# Substitutions in an antibody Fv modelled against a Leptospiraceae DUF4878 protein

Target, a DUF4878 domain-containing protein from a Leptospiraceae bacterium: MNRYLVIALFTLTLLPSCGASPVDTGKALAKAACESNADDYLKHFDLDRFAERYLEKGYGATFQNLSDTKRNDAIHKFASELEAAIRKSAVPEDGTPADCDAKIELVREGDKEARITYETPLAKPMTMILEKIDGQWKIVGYEKSR

Starting Fv: VH: EVQLQESGPSLVKPSQTLSLTCSVTGDSIDDNDLSWIRKFPGNKLEYMGYIFISGMTQYHPSLKSRISITRDTSKNQYYLQLNSVTTEDTATYYCARIFDGYWGQGTSVTVSS VL: DIVLTQSPATLSVTPGDSVSLSCRASQSVGIFLHWYQQKSHESPRLLIKYASALDSGIPSRFSGSGSGTDFTLSINSVETEDFGMYFCQQRSFSTATFGGGTKLEIK

The site comprised a helical face, including target Y54, L55, Y59, F78 and E81, and a polar flank around K124, K144 and S145. The light chain covered most of the helical face, and the heavy chain met the flank. All structures and binding outcomes were computed predictions, not measurements. Numbering is sequential along each chain, and each variant was compared with the parent sequence, the best design up to that point.

## 1. Substitutions in CDR-H1 and CDR-L2

After heavy-chain D30H and light-chain Y50R, the binder was predicted to bind much more loosely. Heavy-chain D30 had formed a salt bridge with target K124, and light-chain Y50 had rested against target L55, G58 and Y59. The variant could not be placed reliably. Removing the acid or putting a charge on that largely nonpolar patch could each have contributed.

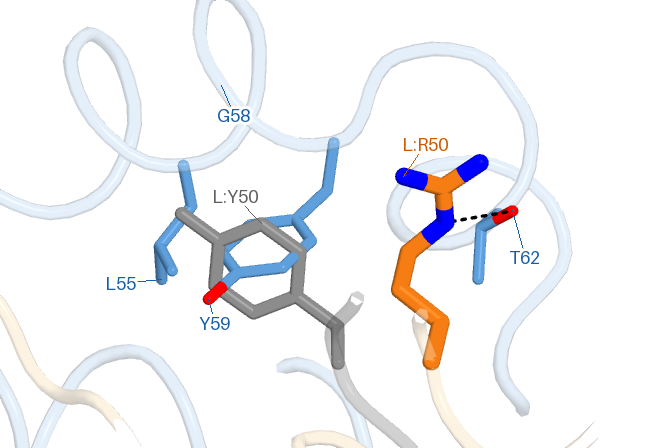
Light-chain Y50R near target L55, G58 and Y59, with the old side chain gray, the new one orange and target residues blue. These views use one predicted model apiece and draw its polar contacts as dashes; the description keeps to bonds found in a majority of the models.

## 2. Substitutions in CDR-H2 and CDR-L3

Heavy-chain M56S and Q58I with light-chain S94T were computed to be strongly unfavorable. Heavy-chain M56 had grazed target K88 and S89, heavy-chain Q58 had grazed target A84, A85 and K88, and light-chain S94 had no stable contact. The variant's binding mode was uncertain, and such marginal contacts did not explain the loss.

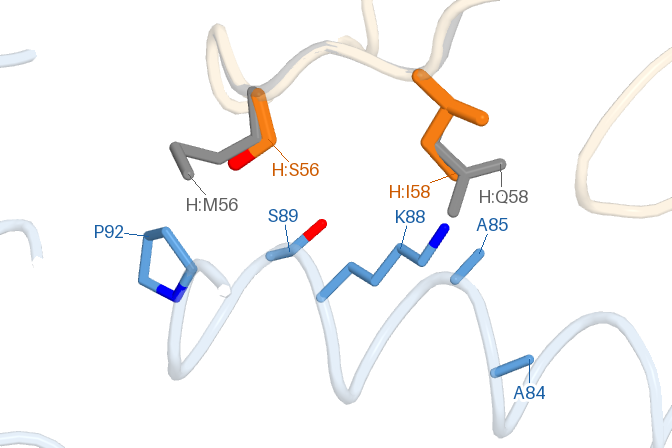
Heavy-chain M56S and Q58I, overlaid on the parent pose near target A85, K88 and S89.

## 3. Substitutions in CDR-L2

For light-chain S52A and A53V, the prediction was greatly reduced binding. Both positions had faced target Y59, the serine forming a hydrogen bond and the alanine packing against it. No dependable pose emerged, so the effects of removing the hydroxyl and enlarging its neighbor could not be separated.

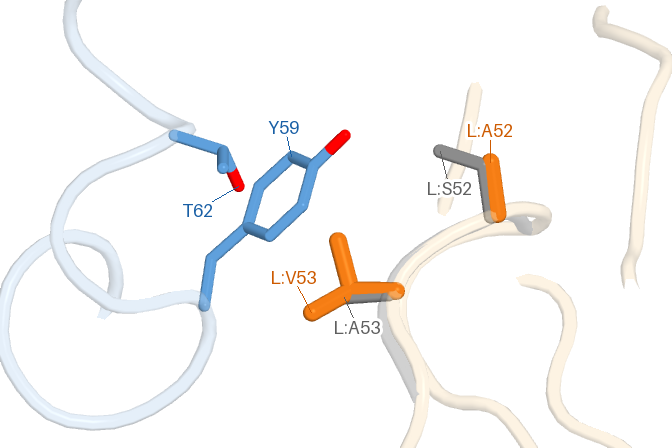
Light-chain S52A and A53V, overlaid on the parent pose near target Y59 and T62.

## 4. Substitutions in CDR-H1, CDR-L1 and CDR-L3

Relative to the parent sequence, heavy-chain D31H with light-chain F32P and S92T sharply weakened the modelled association. Heavy-chain D31 had contacted target K144 and S145, and light-chain S92 had hydrogen-bonded to target E81. Light-chain F32 had lain against target L55, A74, K77 and F78, a surface that proline would probably cover poorly. The new contacts were unresolved.

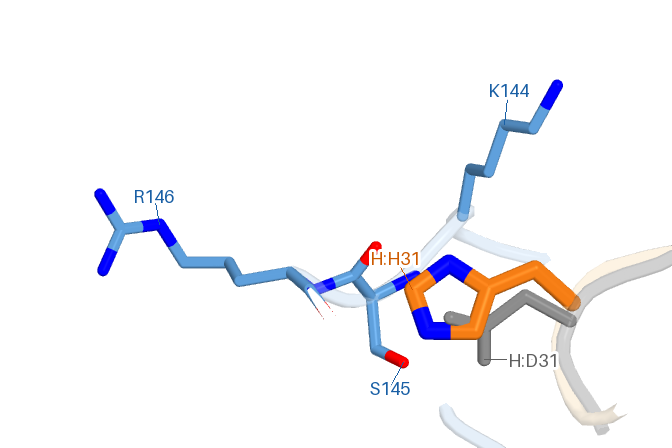
Heavy-chain D31H, overlaid on the parent pose near target K144, S145 and R146.

## 5. Substitutions in CDR-H2 and CDR-L3

With heavy-chain F52Y and M56F and light-chain A96S in place, the binder was predicted to underperform the parent sequence. The heavy-chain positions had only brushed target A85, K88 and S89, and light-chain A96 had no persistent contact. Bulkier rings may have fitted this edge poorly, but no trustworthy pose was available to show it.

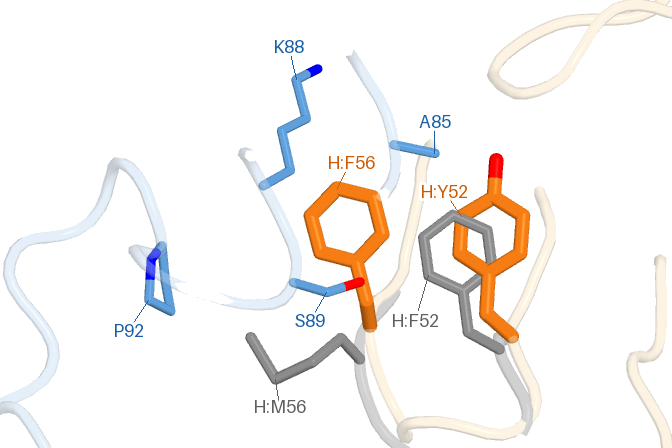
Heavy-chain F52Y and M56F, overlaid on the parent pose near target A85, K88 and S89.

## 6. Substitutions across the light-chain CDRs

After light-chain V29T, A53F and S92D, the binder was expected to bind far more loosely. Light-chain V29 had lain at the margin of target K77. Phenylalanine may have crowded target Y59, while aspartate replaced the hydrogen-bond partner of target E81 with a like charge. Both explanations were tentative because the variant lacked a well-defined pose.

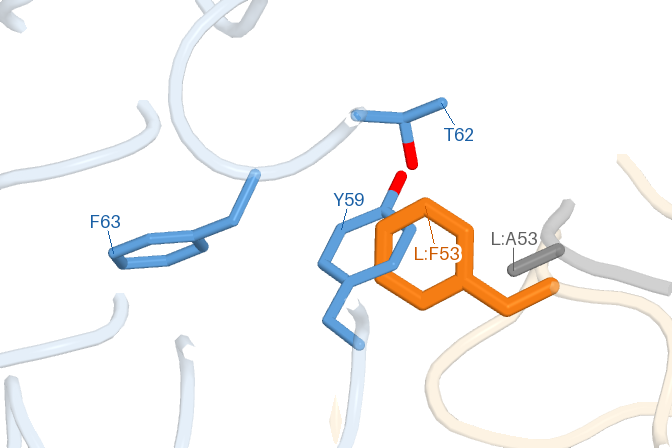
Light-chain A53F, overlaid on the parent pose near target Y59, T62 and F63.

## 7. Substitutions in CDR-L1 and CDR-L3

Light-chain G30S and F93L were computed to be strongly favorable. Serine added a hydrogen bond to target D73 where glycine had no lasting contact. Leucine gave up the phenylalanine's contacts with target Y54 and A85, but retained F78, E81 and L82 and hydrogen-bonded to E81 through its backbone. Light-chain S67 also reached target K70, while heavy-chain I53 left target Y142.

The new hydrogen bonds plausibly outweighed the lost packing, although neither substitution was tested alone. Both were carried forward.

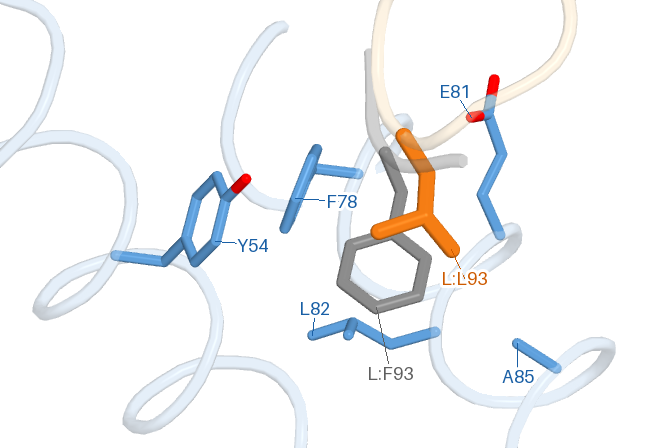
Light-chain F93L near target Y54, F78, E81, L82 and A85.

## 8. Substitutions in CDR-H1, CDR-H2 and CDR-L3

For heavy-chain D31S and M56G with light-chain L93V, the prediction was much weaker binding. In the parent, heavy-chain D31 packed against target K144, heavy-chain M56 against target K88 and S89, and light-chain L93 against target F78, E81 and L82. All three side chains were shortened, possibly leaving gaps, but the complex could not be modelled with confidence.

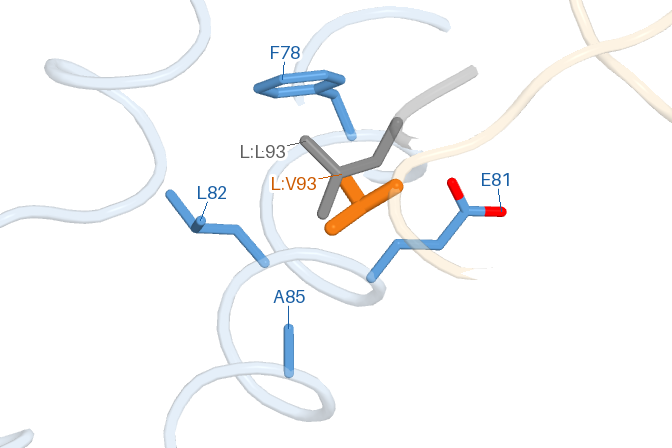
Light-chain L93V near target F78, E81 and L82.

## 9. Substitutions in CDR-H1, CDR-L1 and CDR-L3

Relative to the parent sequence, heavy-chain D31S with light-chain I31V and R91Q greatly weakened the predicted association. The serine kept target K144 and hydrogen-bonded to the S145 backbone. Valine touched target Y59 instead of A74, and glutamine, like arginine, made no sustained contact.

The light chain lost Y50 packing against target L55 and hydrogen bonds from S52 to target Y59 and S92 to target E81. These losses probably outweighed a new backbone hydrogen bond from light-chain Y50 to target Y59.

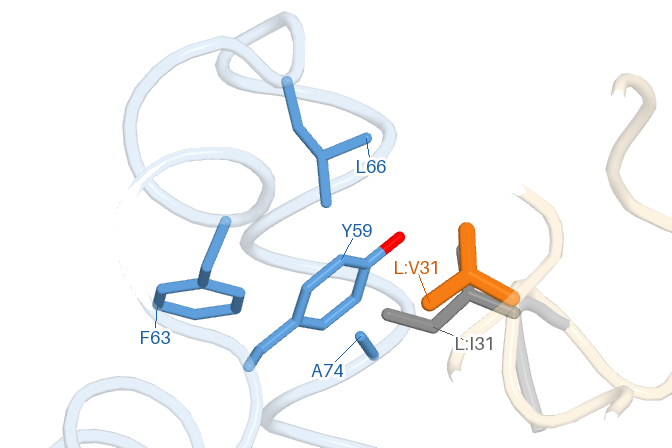
Light-chain I31V near target Y59, F63 and A74.

## 10. Substitutions in CDR-H3, CDR-L1 and CDR-L2

With heavy-chain F99V and light-chain F32E and A53D in place, the binder fell far below the parent sequence in predicted binding. Heavy-chain F99 had covered target Y54 and G58. The light-chain substitutions put acids where nonpolar side chains had met target L55, F78 and Y59. Lost aromatic packing and the cost of burying charge were plausible causes, though the pose remained undetermined.

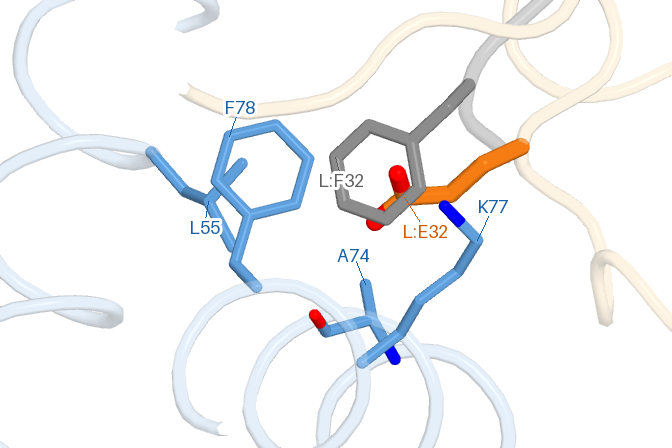
Light-chain F32E near target L55, A74, K77 and F78.

## 11. Substitutions in CDR-H1, CDR-L2 and CDR-L3

After heavy-chain D31S and light-chain A53V and R91E, the binder was predicted to bind more tightly. Serine and valine preserved the contacts with target K144 and Y59, respectively. Glutamate packed against target Y54 and hydrogen-bonded to it, a plausible source of the gain because neither arginine nor glutamine had engaged the target.

The pose shifted, bringing light-chain I31 onto target Y59. The heavy-chain D30 salt bridge, the light-chain S52 hydrogen bond and the light-chain S67 contact were lost. All three substitutions were retained, including two that had appeared in unfavorable combinations.

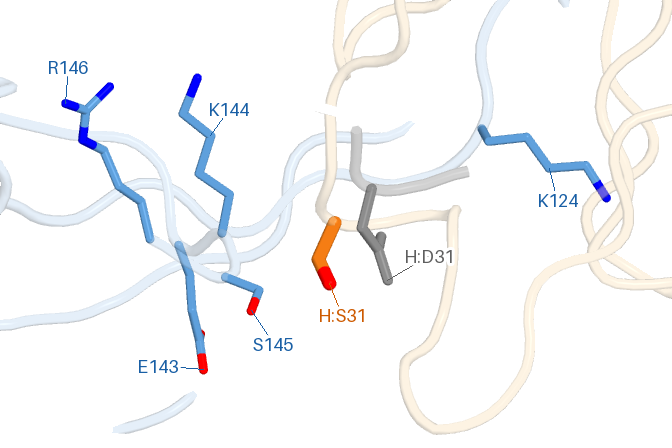
Heavy-chain D31S near target K124, K144 and S145.

## 12. Substitutions in CDR-H2 and CDR-L3

Heavy-chain M56S and Q58I with light-chain S94T, now applied to the updated parent, were computed to be unfavorable. None of the new side chains held a contact, whereas methionine had packed against target S89 and glutamine had skimmed target K88. Light-chain E91 also stopped packing against target Y54, suggesting that the effect spread across the interface.

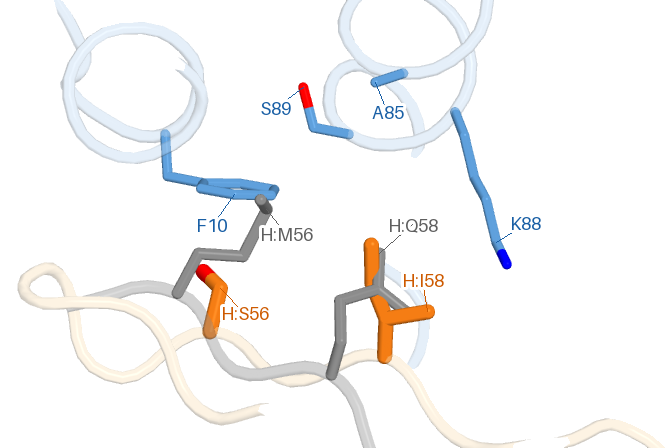
Heavy-chain M56S and Q58I near target A85, K88 and S89.

## 13. Substitutions in CDR-H2

For heavy-chain M56S and Q58I alone, the prediction was a large reduction in binding. Serine lost target S89 and only grazed E93, while isoleucine packed against target K88. Light-chain Y50 left target L55, and light-chain E91 lost both interactions with target Y54. The heavy-chain pair was therefore sufficient to lower predicted binding without light-chain S94T.

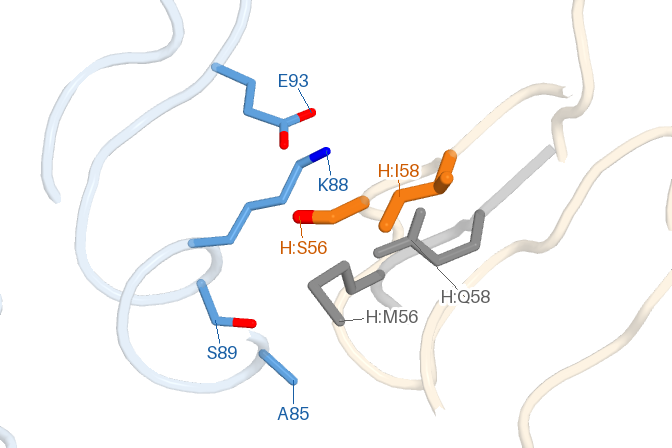
Heavy-chain M56S and Q58I near target K88, S89 and E93.

## 14. Substitutions in CDR-H1 and CDR-H2

Relative to the parent sequence, heavy-chain I29V, L34W and Q58I strengthened the modelled association. None of the new residues contacted the target consistently. However, heavy-chain S31 and N32 gained hydrogen bonds to target S145, and heavy-chain I53 replaced S31 against target K144, suggesting an indirect adjustment of the loops.

All three were carried forward. The tolerance of Q58I here implicated heavy-chain M56S in the preceding losses, without isolating it.

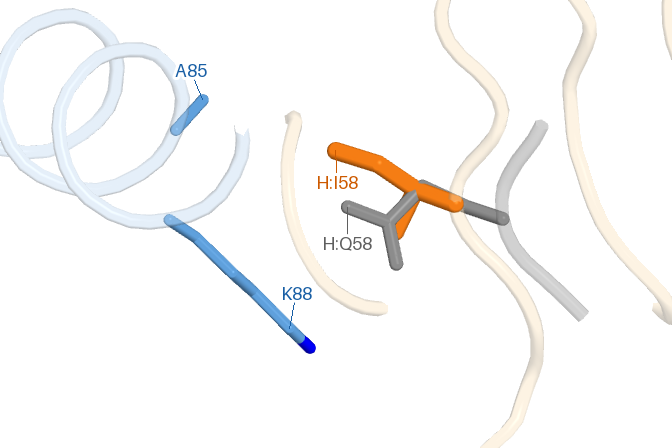
Heavy-chain Q58I near target A85 and K88.

## 15. Substitutions in CDR-H3 and CDR-L3

With heavy-chain I98L and light-chain S94T in place, the binder was expected to underperform the parent sequence. Neither position held a target contact before or after. Heavy-chain D30 regained its salt bridge with target K124, but heavy-chain S31 lost a backbone hydrogen bond to target S145 and heavy-chain M56 left target A85. The effect was presumably indirect.

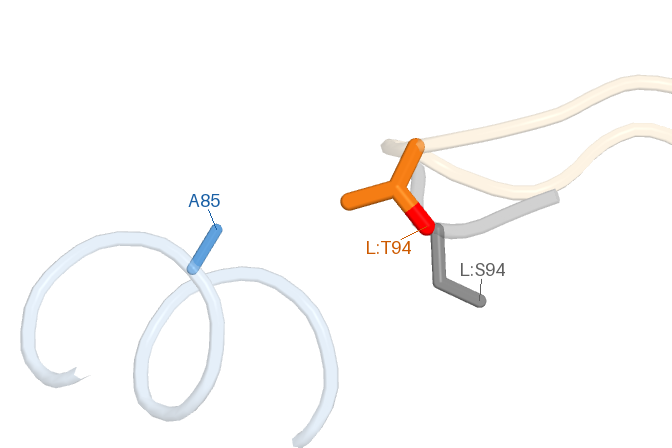
Light-chain S94T near target A85.

## Final design and interface preferences

Variant 14 was the best overall, with a confidently modelled interface and much stronger predicted binding than the starting Fv. It carried heavy-chain I29V, D31S, L34W and Q58I and light-chain G30S, A53V, R91E and F93L.

Final sequence: VH: EVQLQESGPSLVKPSQTLSLTCSVTGDSVDSNDWSWIRKFPGNKLEYMGYIFISGMTIYHPSLKSRISITRDTSKNQYYLQLNSVTTEDTATYYCARIFDGYWGQGTSVTVSS VL: DIVLTQSPATLSVTPGDSVSLSCRASQSVSIFLHWYQQKSHESPRLLIKYASVLDSGIPSRFSGSGSGTDFTLSINSVETEDFGMYFCQQESLSTATFGGGTKLEIK

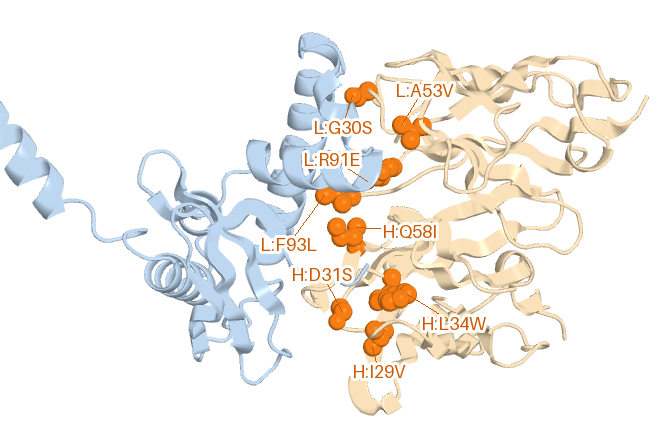
The final complex, with the target pale blue, the binder pale orange and side chains differing from the start shown as orange spheres.

The predictions favored nonpolar coverage of the helical face: light-chain aromatics F32 and Y50 around target L55, light-chain I31 and V53 against target Y59, and light-chain L93 against target F78 and L82. They also favored a hydrogen-bond acceptor, light-chain E91, at target Y54.

On the flank, the preferred design placed small polar residues, heavy-chain S31 and N32, at target S145 and an acid, heavy-chain D33, at target K144. Heavy-chain M56 covered target A85 and S89, and every variant replacing it fared worse.

Although substitutions were always tested in combination, the predictions argued against shortening heavy-chain M56 or light-chain I31 and L93, removing the light-chain F32 or Y50 rings, and placing an acid beside target E81 or on the nonpolar patch around target L55, Y59 and F78.